# Antibody variants against a Streptomycetaceae CdiI immunity protein

A loop tryptophan, followed closely by a cluster of prolines, marked the site on this target, a CdiI immunity protein domain-containing protein from Streptomycetaceae.

Target sequence: MRGCDVPYHLRFFFEYGVDHTPLWPGPPAAPDVDSPYGSPCELERLPISPAIRAELERLCAWYQSSLDWDYPPDPSPWPAEQWELFGQQADAVLETLRHELGDGWVVMDLRKPS

Starting antibody Fv: VH: QVQLQESGPGLVKPSETLSLTCTVSGFDVKYFLKHWVRQAPGKGLEWLGVINGTGGTAYNTPFTSRLTISVDTSKNQFSLKLSSVTAADTAVYYCARSFQGALEHWGQGTLVTVSS VL: EIVLTQSPDFQSVTPKEKVTITCRASQSVSDELHWYQQKPDQSPKLLIKHASELESGIPSRFSGSGSGTDFTLTINSLEAEDAATYYCQQSYKKLSTFGQGTKLEIK

Folding the sequences together gives this model.
């Protein structure tokens, strides 16, 4: 909330079953992106370029293939090199996202360290 | 504020189906991994199963034939059904939500007794 | 199935002592090992996640270490309120498991 002179927060992590956004509101959350049930942020409501939106969506869709609840193997069909490549691309998009959002936003990287 | 609350009958007759509901608030039930865990009196924690945001499930091996976990997004709830119960199924049942594998939020637990 | 074996099953301890509880996995779980505290008639409470990350709000006398198959929960300078049962849990497989528990009592 702006009444505390703090920037809006977004949480950054990929979730199985959510194939279109890795961004989650606050706290504190911008009014346009908050939800009473902790829903993820819809990317079109954020002040980010279409290019960054497309890259975030691509990574979310790609992440879904790292686990198939209907198909073995467990834990993941991704080899270590694919996890590394995904991580590198996720790091790059996070850096660009922080730059585009600017000082009014803090994007907290809540991905598990690899 | 994330909260989870178990509800359901505290007494179930042998051979019948145990049915519990977890009502959640502070997040949308179609997201995150949601778990059921139980604890028989005086015993340790026993993980029962998990459901993801698209309805995919995984069940602990002894329960694969008797356990069903489901989600009702319209009510912001997820549920447990355990068929053909015996006295061995008497336990406190917990619902929980995980983040990155860790069970960060737990319900208060509800005792279910299986007795004639 | 990944079996988690805790040691000891039970320990009677004196306040201000250092306490060490171990959890051994039957196969590697990387750092996907978490610790919980449960007091009588209460829900479990997360203490340590991913082997060594202290959960927000947990006193700093608790710490965790280990990777792969051998993990340790340490309580430095035990307090009376730490009397509880402690569990490890792995989330490396989608079929998660708990250790059998370690009960700590105050002498």
């Amino acid at each position: 909330m702006r009444g505390c002179d703090v920037p809006y927060h977004l949480r950054f992590f990929f979730e199985y079953g959510v194939d279109h956004t890795p961004l989650w509101p606050g706290p504190p959350a911008a009014p346009d992106v908050d939800s009473p049930y902790g829903s993820p942020c819809e990317l079109e409501r954020l002040p980010i370029s279409p290019a960054i939106r497309a890259e975030l969506e691509r990574l979310c869709a790609w992440y879904q293939s790292s686990l198939d609840w209907d198909y073995p193997p467990d834990p993941s069909p991704w080899p270590a090199e694919q996890w590394e490549l995904f991580g590198q691309q996720a790091d790059a998009v996070l850096e660009t996202l922080r730059h585009e959002l600017g000082d009014g936003w803090v994007v907290m990287d809540l991905r598990k360290p690899s | 504020q994330v909260q989870l609350q178990e509800s359901g009958p505290g007494l179930v007759k042998p051979s019948e189906t145990l049915s519990l509901t977890c009502t959640v608030s502070g997040f949308d039930v179609k997201y995150f991994l949601k778990h059921w865990v139980r604890q028989a009196p005086g015993k340790g924690l026993e993980w029962l199963g998990v459901i993801n945001g698209t309805g995919g499930t995984a069940y602990n091996t002894p329960f694969t034939s008797r356990l069903t976990i489901s989600v009702d997004t319209s009510k912001n709830q997820f549920s447990l059904k355990l068929s053909s119960v015996t006295a061995a199924d008497t336990a406190v049942y917990y619902c929980a939500r995980s983040f990155q594998g860790a069970l960060e939020h737990w319900g208060q637990g509800t005792l279910v007794t299986v007795s004639s | 199935e990944i079996v988690l074996t805790q040691s000891p099953d039970f320990q009677s301890v004196t306040p201000k002592e250092k306490v060490t509880i171990t959890c051994r996995a039957s196969q590697s779980v990387s750092d996907e090992l978490h610790w919980y505290q449960q007091k009588p008639d209460q829900s479990p409470k997360l203490l340590i996640k991913h082997a060594s990350e202290l959960e927000s709000g947990i006193p700093s006398r608790f710490s965790g270490s280990g990777s792969g198959t051998d993990f340790t929960l340490t309580i430095n300078s035990l307090e009376a309120e730490d009397a509880a049962t402690y569990y490890c849990q792995q989330s490396y497989k989608k079929l998660s498991t708990f250790g059998q528990g370690t009960k700590l009592e105050i002498k």

All structures and binding outcomes were computed, not measured. Numbering ran sequentially along each chain rather than by an antibody scheme. Each mutant was made from the current lead, initially the starting Fv, and its edits were carried forward only if it improved on that lead.

## 1. Heavy-chain F32→S

Heavy-chain F32→S, modelled against the target, was a large regression from the current lead. The CDR-H1 phenylalanine had rested against target W24, and with serine no reliable pose emerged. A small polar group probably could not replace that aromatic packing.

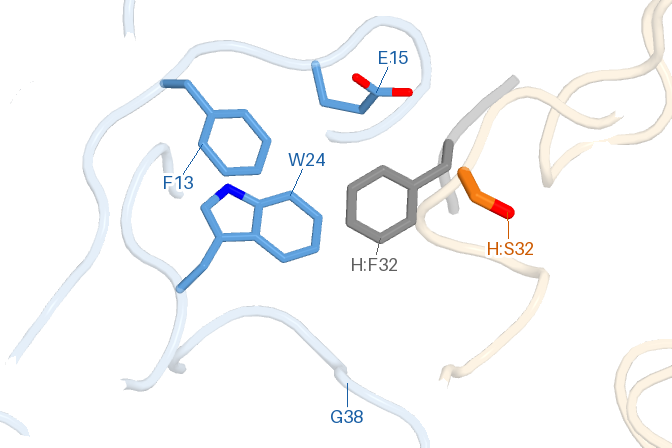
Heavy-chain F32→S laid onto the earlier pose, with the old side chain gray, the new one orange, and target F13, E15, W24 and G38 blue. Only one of the repeated predictions is pictured each time, with dashes for its possible hydrogen bonds; the text follows the consensus of the predictions, so the two can differ.

## 2. Heavy-chain D28→L

Heavy-chain D28→L yielded a binder predicted to grip the target far less firmly than the current lead. The CDR-H1 aspartate had made no consistent target contact, yet the leucine mutant could not be placed with confidence. The contacts did not explain the loss.

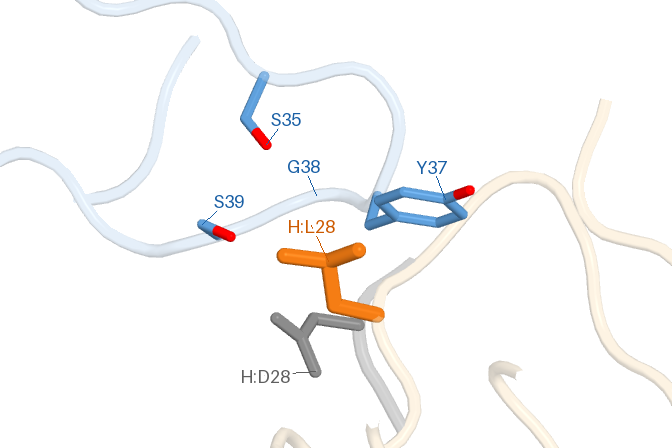
Heavy-chain D28→L laid onto the earlier pose, with target S35, Y37, G38 and S39.

## 3. Light-chain Y92→D

Versus the current lead, light-chain Y92→D was predicted to bind worse. The CDR-L3 tyrosine had lain against target P75, and aspartate left the pose uncertain. Aromatic rings pack well on proline, which a short carboxylate side chain presumably could not imitate.

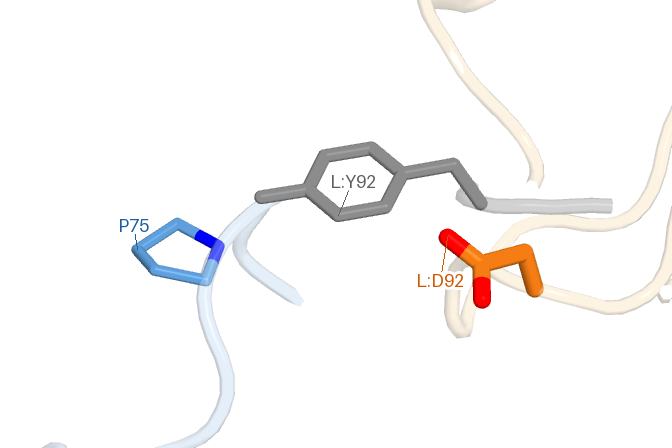
Light-chain Y92→D beside target P75.

## 4. Heavy-chain Q100→H

In the predictions, heavy-chain Q100→H was a steep step down from the current lead. The CDR-H3 glutamine had only grazed target L110, too little contact to explain why histidine gave no dependable pose.

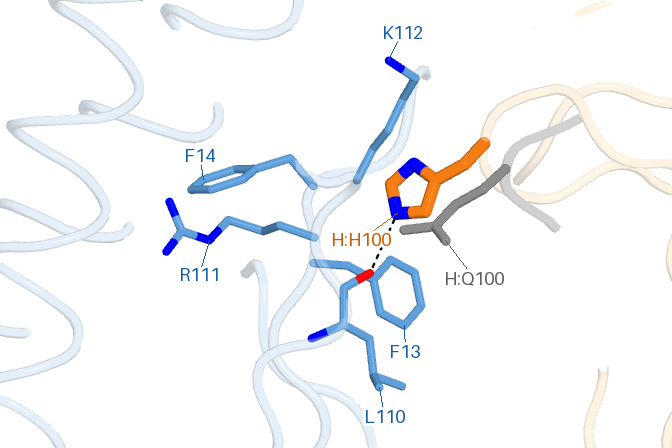
Heavy-chain Q100→H with target F13, L110 and K112.

## 5. Heavy-chain G56→K and light-chain K93→T

Heavy-chain G56→K with light-chain K93→T yielded a binder expected to grip far more firmly than the current lead, and both edits were carried forward. In CDR-H2, lysine packed against target W69, which glycine had merely brushed. In CDR-L3, threonine covered target P73, D74 and P75, where lysine had met only D74.

Heavy-chain A58 also reached target P72, and light-chain K94 gained a hydrogen bond to the target D74 backbone. Broader coverage of this loop probably helped, but neither edit could be credited alone.

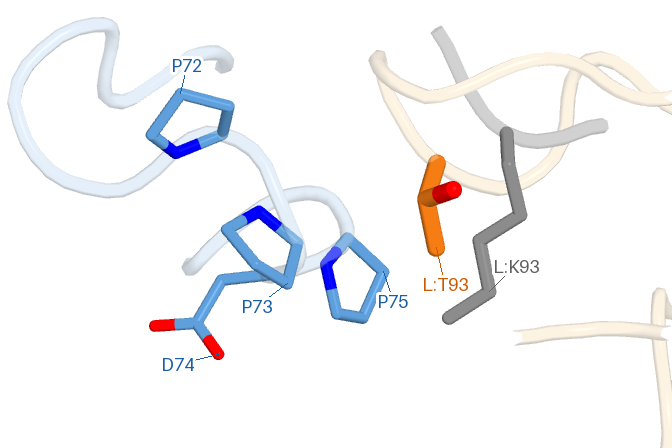
Light-chain K93→T with target P72, P73, D74 and P75.

## 6. Heavy-chain F27→L

Versus the current lead, heavy-chain F27→L was computed to bind far worse. This CDR-H1 residue had shared a backbone hydrogen bond with target Y37, and the mutant had no trustworthy pose. Leucine offers the same backbone groups, so the ring may have supported the loop's shape.

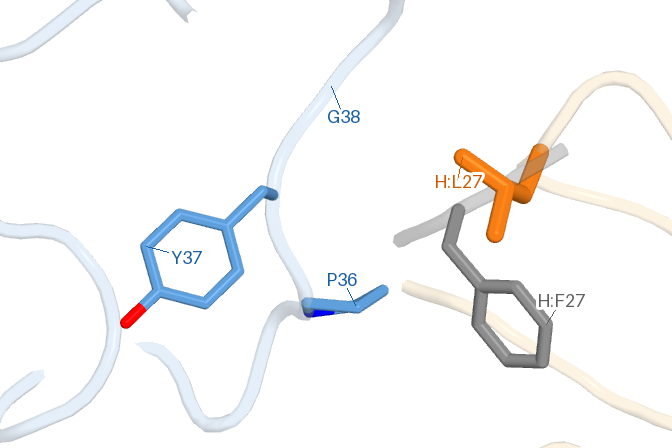
Heavy-chain F27→L near target P36, Y37 and G38.

## 7. Heavy-chain K56→Y

Heavy-chain K56→Y was modelled as a large regression from the current lead. The CDR-H2 lysine had lain against target W69, whereas tyrosine left the complex unresolved. A rigid ring perhaps could not fit where a flexible chain had.

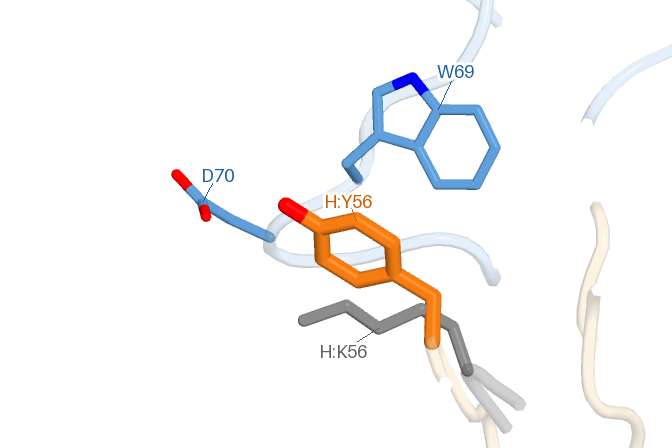
Heavy-chain K56→Y with target W69 and D70.

## 8. Heavy-chain T54→N

Heavy-chain T54→N yielded a binder predicted to grip about as firmly as the current lead, and it was not kept. In CDR-H2, asparagine settled against target G17, which threonine had hardly reached. Meanwhile, target Y37 lost its backbone hydrogen bonds with heavy-chain F27 and D28 and its packing with heavy-chain N76. The gain and losses may have offset each other.

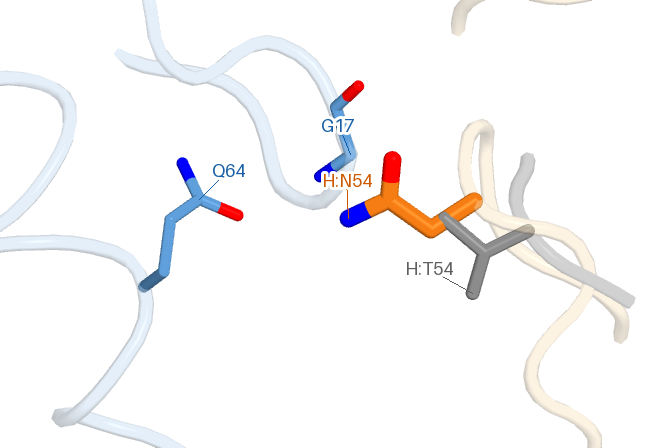
Heavy-chain T54→N with target G17 and Q64.

## 9. Heavy-chain K56→I

Versus the current lead, heavy-chain K56→I was expected to bind far worse. Lysine's contact with target W69 gave way to an uncertain pose. Since glycine and lysine both allowed a defined complex, while tyrosine and isoleucine did not, bulk near the backbone may have been the problem.

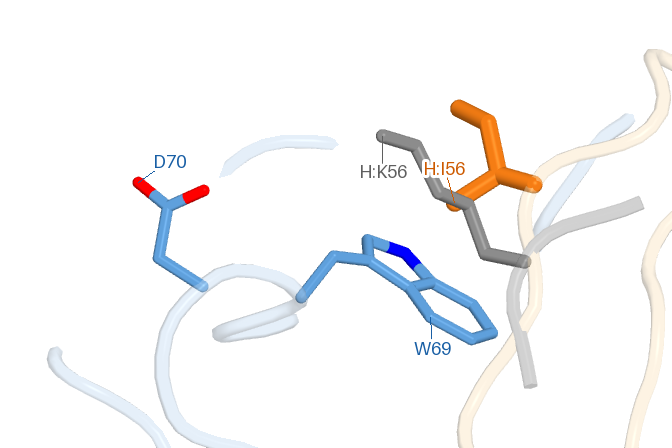
Heavy-chain K56→I with target W69 and D70.

## 10. Heavy-chain N52→K

Heavy-chain N52→K was a predicted regression from the current lead. This CDR-H2 position still packed against target W69, but the pose shifted. Heavy-chain Y31 traded target W24 for H20, while heavy-chain L33 and A58 picked up target Y16 and W69, respectively. The backbone bonds from heavy-chain F27 and D28 to target Y37 disappeared. Accommodating the longer, charged side chain seemingly cost more than it returned.

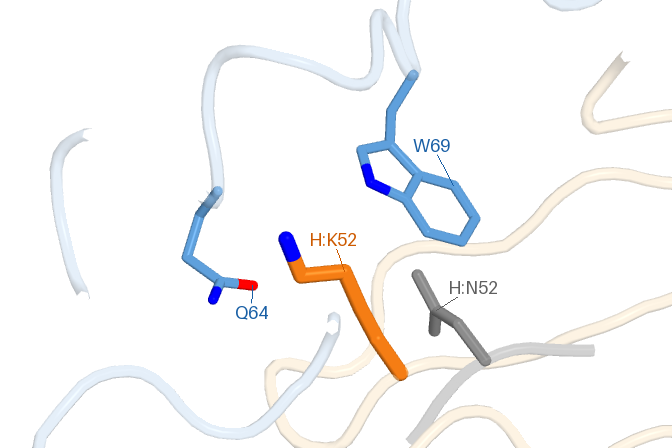
Heavy-chain N52→K with target Q64 and W69.

## 11. Heavy-chain Y31→D

Heavy-chain Y31→D yielded a binder computed to grip more firmly than the current lead, which it replaced. The CDR-H1 tyrosine had touched target V18, W24, S39 and P40, and aspartate kept only V18. However, heavy-chain F32 gained packing with target V18 and a backbone hydrogen bond with target G17, and heavy-chain L33 reached target Y16.

Heavy-chain D28, F32 and A58 lost contacts with target Y37, F13 and P72, respectively. On balance, the smaller residue may have let its neighbours seat better.

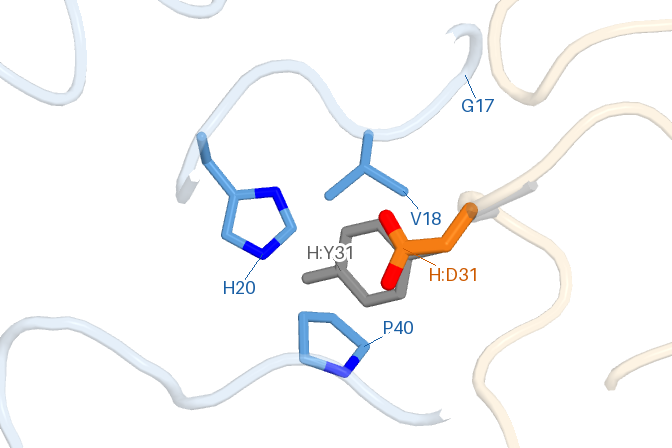
Heavy-chain Y31→D, the old binder laid onto the new pose, with target G17, V18, H20 and P40.

## 12. Heavy-chain F32→N and light-chain T93→K

Versus the current lead, heavy-chain F32→N with light-chain T93→K was predicted to bind far worse. The phenylalanine had nestled among target E15, V18, W24 and P40, with its backbone bonded to G17. The threonine had only skimmed target P73, D74 and P75. No credible pose remained, and this mutant alone could not separate the two effects.

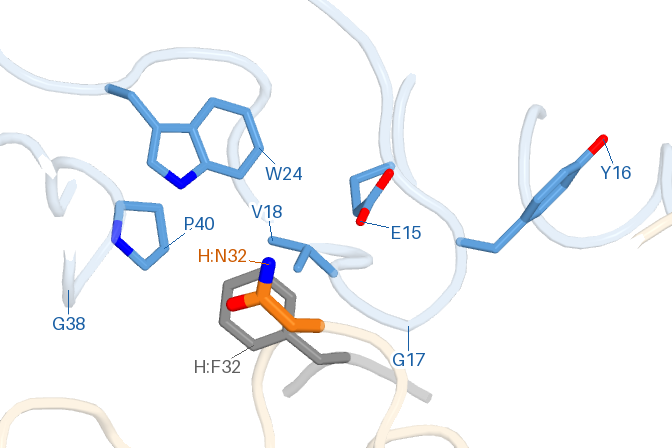
Heavy-chain F32→N with target E15, G17, V18, W24 and P40.

## 13. Heavy-chain F32→N

Heavy-chain F32→N alone was a large computed regression from the current lead. Replacing the ring that lay among target E15, V18, W24 and P40 was enough to leave the pose in doubt, without the light-chain edit. Like serine, asparagine was probably too small and polar for this patch.

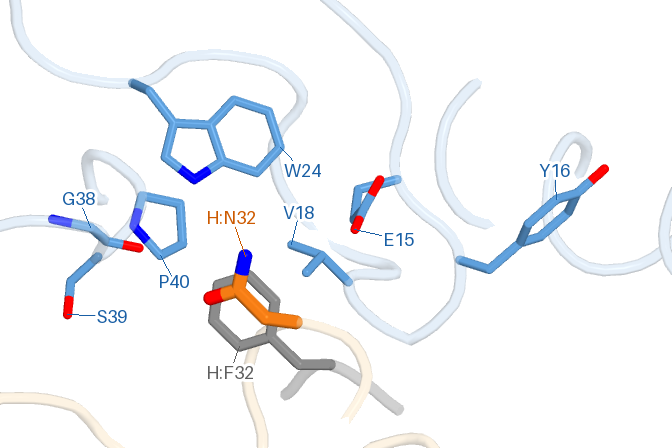
Heavy-chain F32→N with target E15, V18, W24, S39 and P40.

## 14. Heavy-chain L33→V

Heavy-chain L33→V yielded a binder modelled to grip far less firmly than the current lead. The CDR-H1 leucine had packed against target Y16 and W69, whereas valine only grazed them and E15. Heavy-chain F32 also lost target V18, and heavy-chain A58 lost target W69.

A new salt bridge from heavy-chain K56 to target D70 did not compensate, nor did packing of heavy-chain Q100 and light-chain H50 against target K112. Valine, one carbon shorter, apparently lacked the reach.

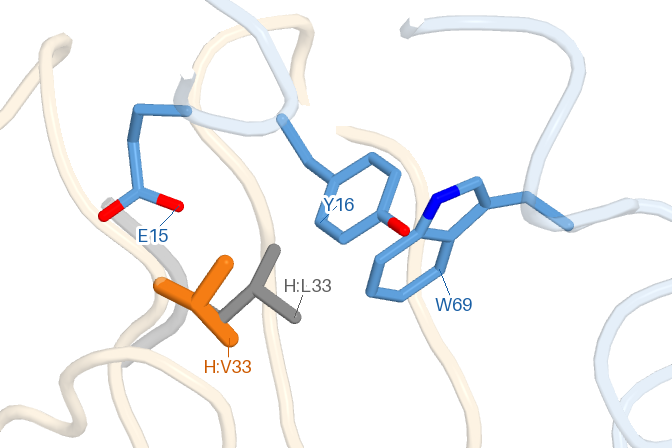
Heavy-chain L33→V, the old binder laid onto the new pose, with target E15, Y16 and W69.

## 15. Light-chain K94→L

Versus the current lead, light-chain K94→L was predicted to bind better, and it was kept. The CDR-L3 lysine had touched target W69 and hydrogen-bonded to the target D68 backbone. Leucine instead packed against target L67, W69 and P72, adding a backbone hydrogen bond with P72.

Light-chain L95 also bonded to that backbone and met target P73, and heavy-chain A58 regained target P72. Heavy-chain D31 and V50 lost target V18 and W69, respectively. This largely nonpolar patch likely suited leucine better than a charged residue.

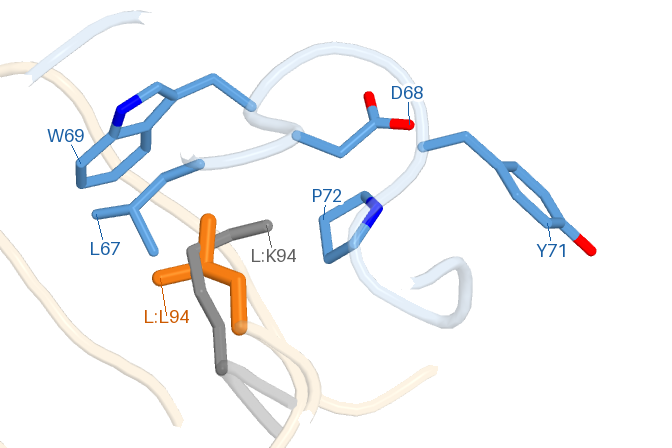
Light-chain K94→L with target L67, D68, W69, Y71 and P72.

## What the predictions favored

Mutant 15 ranked best overall and was predicted to bind far better than the start. It carried heavy-chain Y31→D and G56→K with light-chain K93→T and K94→L.

Final Fv: VH: QVQLQESGPGLVKPSETLSLTCTVSGFDVKDFLKHWVRQAPGKGLEWLGVINGTGKTAYNTPFTSRLTISVDTSKNQFSLKLSSVTAADTAVYYCARSFQGALEHWGQGTLVTVSS VL: EIVLTQSPDFQSVTPKEKVTITCRASQSVSDELHWYQQKPDQSPKLLIKHASELESGIPSRFSGSGSGTDFTLTINSLEAEDAATYYCQQSYTLLSTFGQGTKLEIK

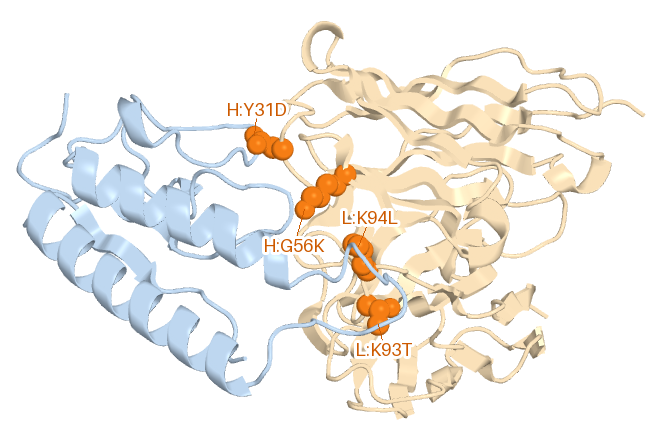
The final complex, with the target pale blue, the binder pale orange and side chains that differ from the start as orange spheres.

The predictions favored aromatic rings against target W24, supplied by heavy-chain F32 and F99. Around target W69, they preferred leucine at heavy-chain 33 and light-chain 94, compact asparagine at heavy-chain 52 and flexible lysine at heavy-chain 56. Light-chain Y92 through L95 covered the proline-rich loop with packing and backbone bonds. Light-chain D31 and E32 formed salt bridges with target K112, though, like heavy-chain F99, they were never varied. Aspartate outranked tyrosine at heavy-chain 31 despite ending near the like-charged target E42.

The edits to avoid were small polar replacements for heavy-chain F32 or light-chain Y92 and, on the heavy chain, a shorter residue at 33, lysine at 52, and tyrosine or isoleucine at 56. Heavy-chain F27, D28 and Q100 also tolerated their tested replacements poorly, so sparse side-chain contact did not mean a position was free to change.